# Designing a nanobody against chorismate mutase

The target is chorismate mutase from Cyanophyceae: MTVRAIRGATTATDDSAIAIQEATYELLDIIEARNHDVLYLPDVVSVIFSVTHDLRQIFPAATARHRPGWENIPLLDVQQMYVKQGLPKCIRCLIQFNTLDPALKVHHVYLHQAKGLRPDWG

The starting nanobody, numbered sequentially along its chain: EVQLVESGGGLVQPGGSLRLSCAASGYTFSLLVMGWYRQAPGKGREFVAAIYRLGSIEYADSVKGRFTISRDNSKNTVYLQMNSLRAEDTAVYYCAASRLGILYMDYWGQGTQVTVSS

Modelled complex:
Amino acid sequence: MTVRAIRGATTATDDSAIAIQEATYELLDIIEARNHDVLYLPDVVSVIFSVTHDLRQIFPAATARHRPGWENIPLLDVQQMYVKQGLPKCIRCLIQFNTLDPALKVHHVYLHQAKGLRPDWG
Amino acid sequence: EVQLVESGGGLVQPGGSLRLSCAASGYTFSLLVMGWYRQAPGKGREFVAAIYRLGSIEYADSVKGRFTISRDNSKNTVYLQMNSLRAEDTAVYYCAASRLGILYMDYWGQGTQVTVSS
Repeated sequence: MTVRAIRGATTATDDSAIAIQEATYELLDIIEARNHDVLYLPDVVSVIFSVTHDLRQIFPAATARHRPGWENIPLLDVQQMYVKQGLPKCIRCLIQFNTLDPALKVHHVYLHQAKGLRPDWG
Repeated sequence: EVQLVESGGGLVQPGGSLRLSCAASGYTFSLLVMGWYRQAPGKGREFVAAIYRLGSIEYADSVKGRFTISRDNSKNTVYLQMNSLRAEDTAVYYCAASRLGILYMDYWGQGTQVTVSS
């Protein structure tokens, strides 16, 4: 048994509840799709979301818990540390999960304006 | 009820191109995640491409760089531009739609045949 992690990031179009919800749903759906063969939701230990200060209308975790299979996953929303010239309207997540396969390959997901954060992870 | 109608399939030589279209009706198109799947003879249905409401795009590895998905919300239509076609692209291509995402496709078109043969 080993612990692995998947990192994701995206941007919302604006500081509205709908824009934050849609960006969160899109990010999580693509994470699950790209990691379908390795990510088993009952094995997820926790998910941490961070948001930049300019996203204030809704918690990403409040959105995420409504996804099928996410009802019992521990979720935490945190404030992204402010960095001058940092990427605005950014939602990041870290998904930690248990696996029996030490050689498995994960696929990190970076969308929209967040693609520049880790271009090597694609 | 969402209805999806594909068009643009046909016979094409290897290296050729085709453009598939899928017209959607019966729901607000801009709220749908749209996608393309295909099924070759004797094989299961496989994912090809999807485009989300916010414009994020996913491709199967086998078609990256050759196929382009796009949508026109004013025409309630999703497109699949297929370039550099190969014999292994031969399949019935299905348009699909979801209110949630590519793991939850709820609505399917009738399919359009694409045949790549010399």

All structures and effects on binding here are computational predictions, not measurements.

## The CDR2 and CDR3 loops

The first mutant is Y104F, in the binder's CDR3, where the tyrosine rests against target P68. In this variant, the predicted bond with the target is about as strong as in the starting design, which remains the running best. Phenylalanine also lies against P68, suggesting that the ring matters more than the hydroxyl at this stage.

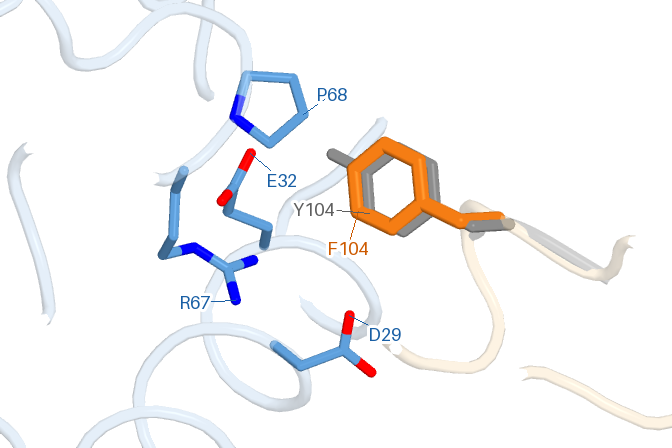
Y104F beside target D29, E32, R67 and P68, with the old side chain gray, the new one orange and target residues blue. These views use one predicted model apiece and draw its polar contacts as dashes; the text follows the consensus of the predictions, so the two can differ.

L54Y changes a CDR2 leucine that sits against E22 and E26 on a target helix. The binder with L54Y is predicted to underperform the running best by a wide margin. It cannot be placed reliably on the target, perhaps because tyrosine is too large for the leucine's space.

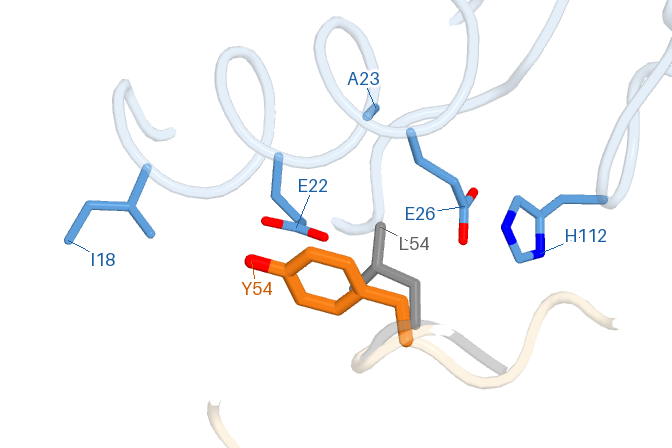
L54Y laid onto the earlier design's pose, near target E22, A23 and E26.

G101D+I102M alters neighbouring CDR3 residues. Binder G101 grazes target D29, while I102 hydrogen-bonds to D29 through its backbone and leans on target A33. This variant is dropped, as it is predicted to bind far worse. Its position on the target is uncertain. An aspartate beside D29 could be repelled, but the methionine may share the blame.

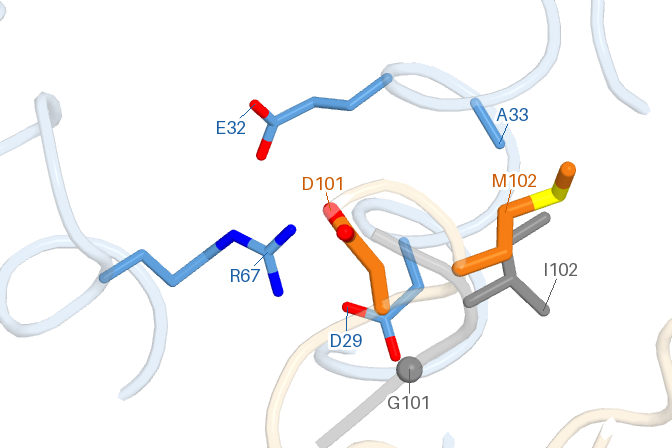
G101D+I102M with target D29, E32, A33 and R67.

R53P replaces a CDR2 arginine that forms a salt bridge with target E22. The modelled grip on the target tightens, and this mutant becomes the running best. Proline makes no lasting contact with the target, so the contacts do not explain the gain. It may steady the loop, or the arginine may have fitted awkwardly despite its favorable charge.

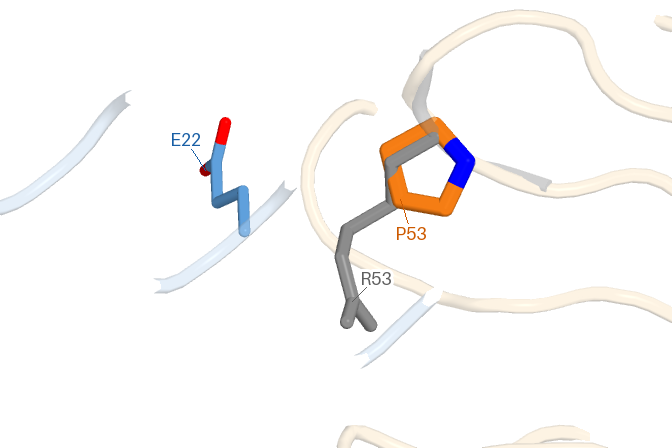
R53P and target E22.

L100Y enlarges a CDR3 leucine that only brushes target D29. By the model's reckoning, this variant is a weaker binder than the running best. Tyrosine merely skims target D29 and R67, so its extra bulk seems to buy no useful packing.

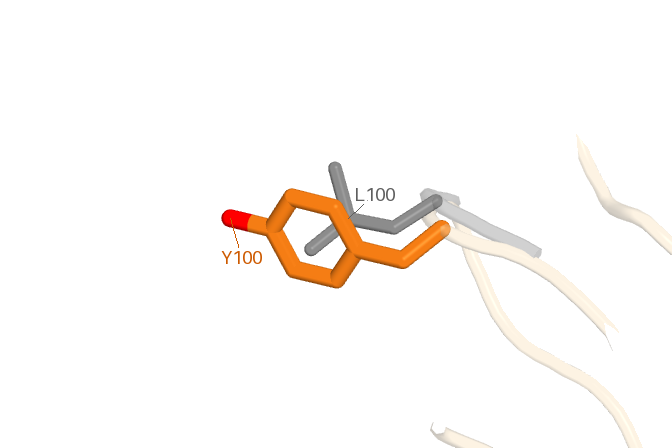
L100Y, with no target residue close enough to be drawn.

Y52R+Y104L replaces an aromatic residue in each loop. Binder Y52 lies across target E26, D29 and I30 and hydrogen-bonds to D29, while Y104 meets target P68. In this variant, the predicted bond is much weaker than in the running best. No dependable binding arrangement emerges. Arginine might seem suited to such acidic neighbours, but it lacks tyrosine's broad ring. Either replacement, or both, could be responsible.

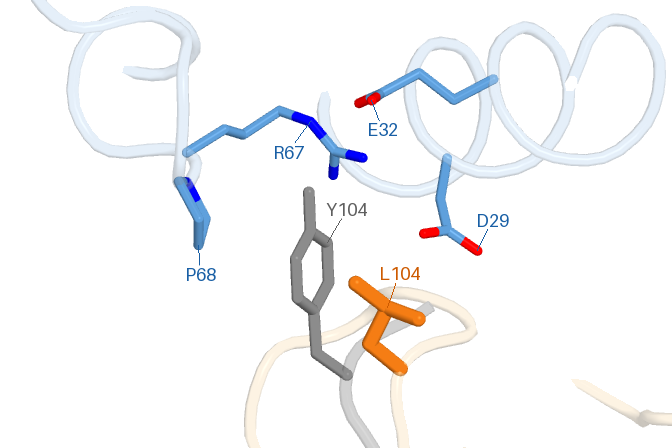
Y104L laid onto the earlier design's pose, with target D29, E32, R67 and P68.

L103W puts tryptophan in place of a CDR3 leucine that touches target E32. The binder with L103W is expected to underperform the running best. Yet the tryptophan reaches target E32, A33 and H36, and hydrogen bonds appear from binder Y104 to E32 and from the backbone of binder S56 to target E26. These contacts do not account for the loss, although the large ring could strain the loop. More contacts need not make a better design.

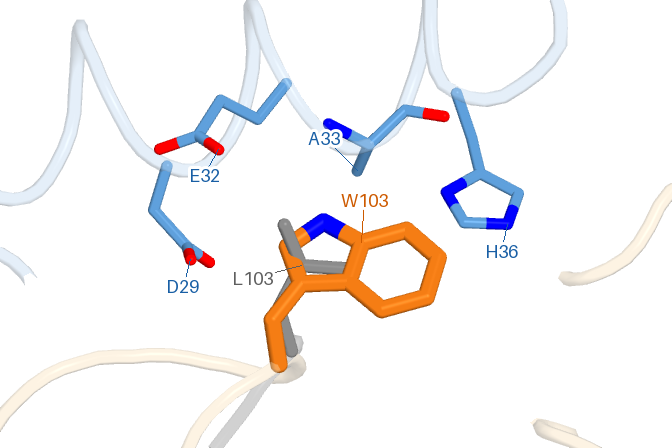
L103W beside target D29, E32, A33 and H36.

L54K+L100R adds a positive charge to each loop, replacing the leucine against target E22 and E26 and the leucine at the edge of target D29. This variant is dropped, with far worse predicted binding. The model finds no convincing placement for it. Opposite charges apparently do not suffice here, though the effects of the two replacements cannot be separated.

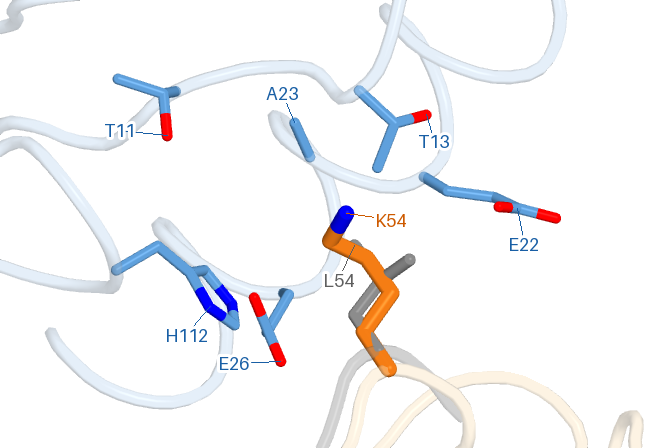
L54K near target E22, A23, E26 and H112.

## CDR1 and the edges of CDR3

F29S+L31I changes two CDR1 residues, neither of which keeps contact with the target. The predicted grip tightens, and both replacements join R53P in the running best. The new residues also stay clear of the target, but binder I102 now nestles against target D29. The benefit may be indirect, through the way CDR1 supports neighbouring loops, and neither replacement can be credited alone.

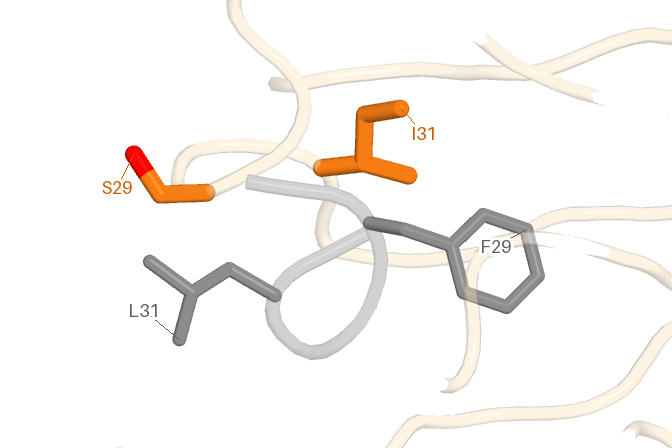
F29S+L31I, with the old binder laid onto the new pose and no target residue close enough to be drawn.

L100I+L103I swaps two CDR3 leucines for their isomer. Binder L100 is now in light contact with target D29 and R67, and L103 rests on target E32 and A33. By the model's reckoning, this variant is a far weaker binder than the running best. I103 keeps the leucine's partners, but I100 shifts to target P68, and binder I102 loses its packing against D29. Isoleucine branches closer to the backbone, which may distort the loop at one or both positions.

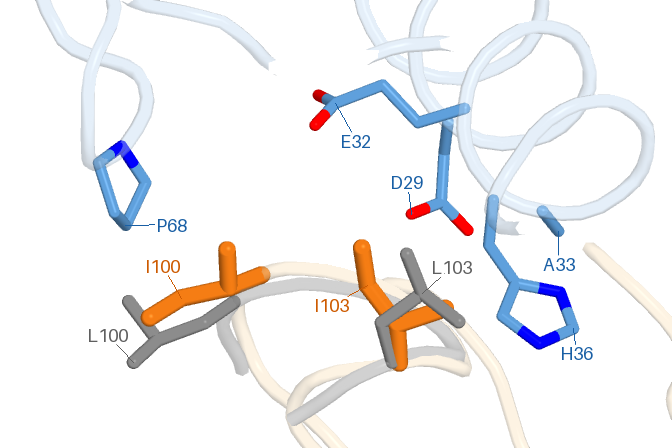
L100I+L103I with target D29, E32, A33, H36 and P68.

## Along the target helix from E22 to I30

S56Q lengthens a CDR2 serine that sits against target E26, hydrogen-bonds to it through both backbone and side chain, and also bonds to target H112. In this variant, the computed bond with the target is far weaker than in the running best. Glutamine touches target E26, I30 and L111 but makes none of those hydrogen bonds. The site probably needs a short side chain that holds its polar group near the backbone.

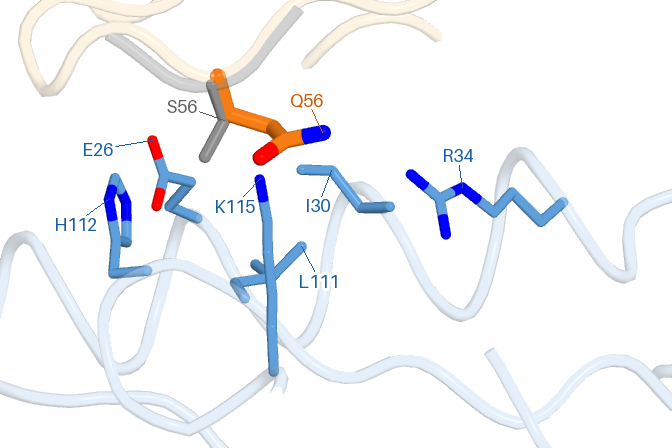
S56Q among target E26, I30, L111 and H112.

G101A adds just a methyl group to the CDR3 glycine that grazes target D29. The binder with G101A is predicted to fall far short of the running best. Alanine presses against D29, and this closer contact may amount to crowding. Glycine may also permit a backbone shape that other residues resist. Either explanation fits the earlier G101D+I102M result.

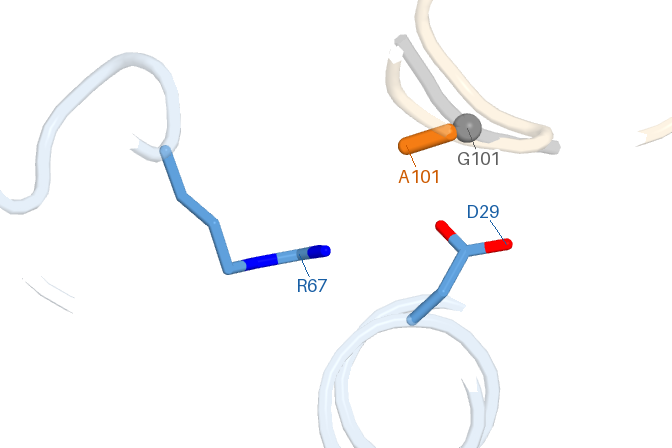
G101A with target D29 and R67.

L54Y is now made in the current running best, where the leucine contacts target E22, A23 and E26. The variant is dropped, being predicted to bind much worse. This time the tyrosine can be placed, touching and hydrogen-bonding to E22, but the contacts with A23 and E26 vanish, as does the packing of binder I102 against target D29. A new hydrogen bond seems poor compensation for leucine's snug fit.

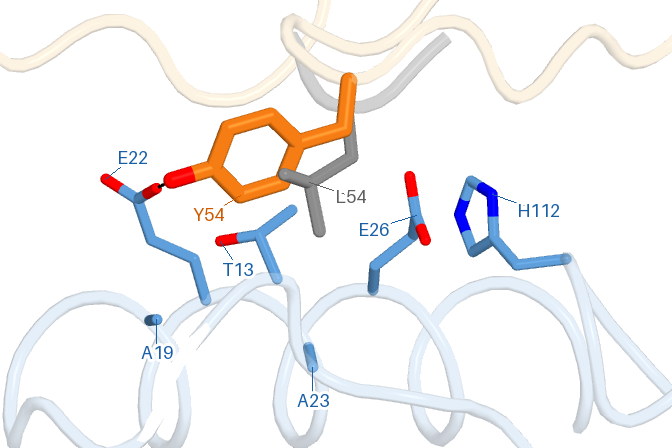
L54Y near target E22, A23, E26 and H112.

Y52A+G101S changes two binder residues beside target D29: the tyrosine that bonds to it and spans target E26 and I30, and the glycine that lightly touches it. The modelled grip loosens sharply. The complex has no well-defined arrangement. Alanine removes the ring and hydroxyl, while serine adds bulk where even alanine was poorly tolerated, so both may contribute.

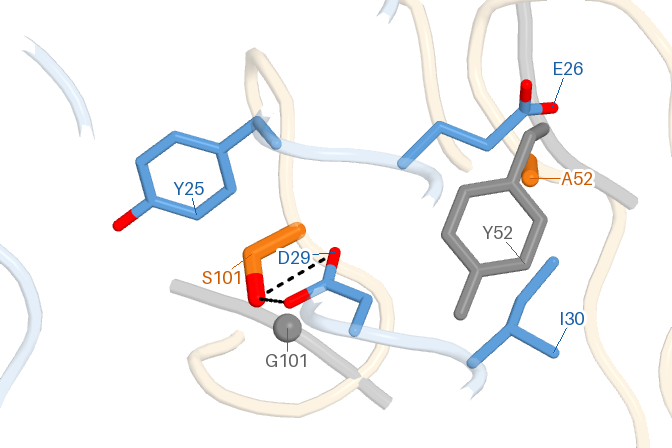
Y52A+G101S with target Y25, E26, D29 and I30.

P53K replaces the CDR2 proline introduced earlier, which has no persistent target contact. By the model's reckoning, this variant is a stronger binder, and it becomes the running best. Lysine lies against target E22 and restores the salt bridge. Binder Y104 gains a hydrogen bond to target E32, and the backbone of binder L100 gains one to target R67, although binder I102 no longer packs against target D29. Since proline improved on arginine, charge alone cannot explain this position. Lysine's slimmer tip may reach E22 with less strain than arginine's.

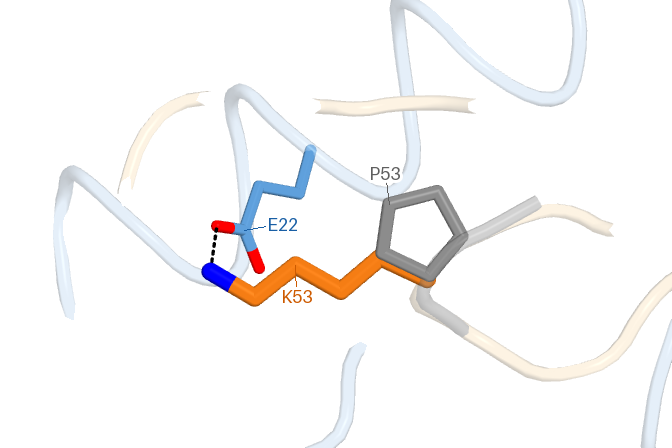
P53K and target E22.

Y52N+R99E replaces the binder tyrosine spanning target E26, D29 and I30, along with a CDR3 arginine that just reaches target Y25. In this variant, the predicted bond is far weaker than in the running best. Its placement on the target is unresolved. Asparagine cannot cover the same surface as tyrosine, and glutamate brings negative charge toward an acidic face, so either could be costly.

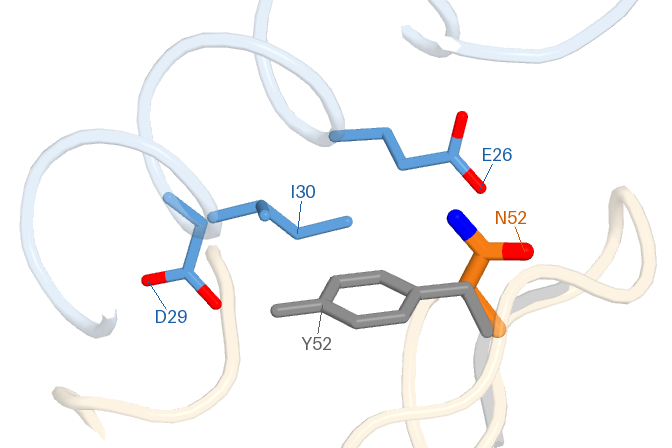
Y52N laid onto the earlier design's pose, with target E26, D29 and I30.

## The interface as a whole

The best design overall carries F29S+L31I+R53K. It is predicted to bind far better than the starting nanobody, and its interface is modelled with confidence.

Its sequence is: EVQLVESGGGLVQPGGSLRLSCAASGYTSSILVMGWYRQAPGKGREFVAAIYKLGSIEYADSVKGRFTISRDNSKNTVYLQMNSLRAEDTAVYYCAASRLGILYMDYWGQGTQVTVSS

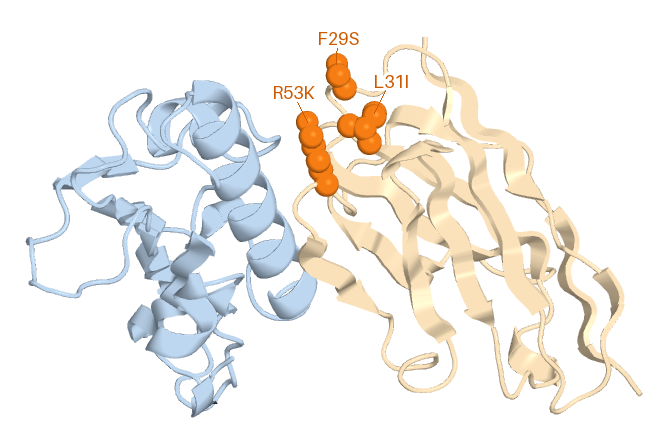
The final complex, with the target pale blue, the binder pale orange and side chains that differ from the start as orange spheres.

The predictions favor a binder that combines close packing with precisely placed polar groups along the target's acidic helix. In CDR2, that means lysine at 53 for target E22, leucine at 54 against E22, A23 and E26, and a short serine at 56 bonding to E26 and H112. Binder Y52 covers target E26, D29 and I30 and bonds to D29. Every mutant lacking it is predicted to bind far worse, though each has a second replacement. Binder E58, never varied, rests on target I30 and forms a salt bridge with R34.

In CDR3, the predictions favor glycine at 101, beside the I102 backbone that bonds to target D29. Leucines suit position 100, against target Y25 and P68, and position 103, against target E32. An aromatic ring at 104 meets target P68. Phenylalanine served equally well early on, but was tried before Y104 gained its hydrogen bonds to E32 and the P68 backbone. In CDR1, binder L32 touches target Y25, and the S29 and I31 pair appears to help without touching the target.

The predictions argue against large aromatic side chains at 54, 100 and 103, a longer side chain at 56, and even a methyl at 101. They also discourage adding positive charge at the expense of well-fitted packing simply because the target is acidic.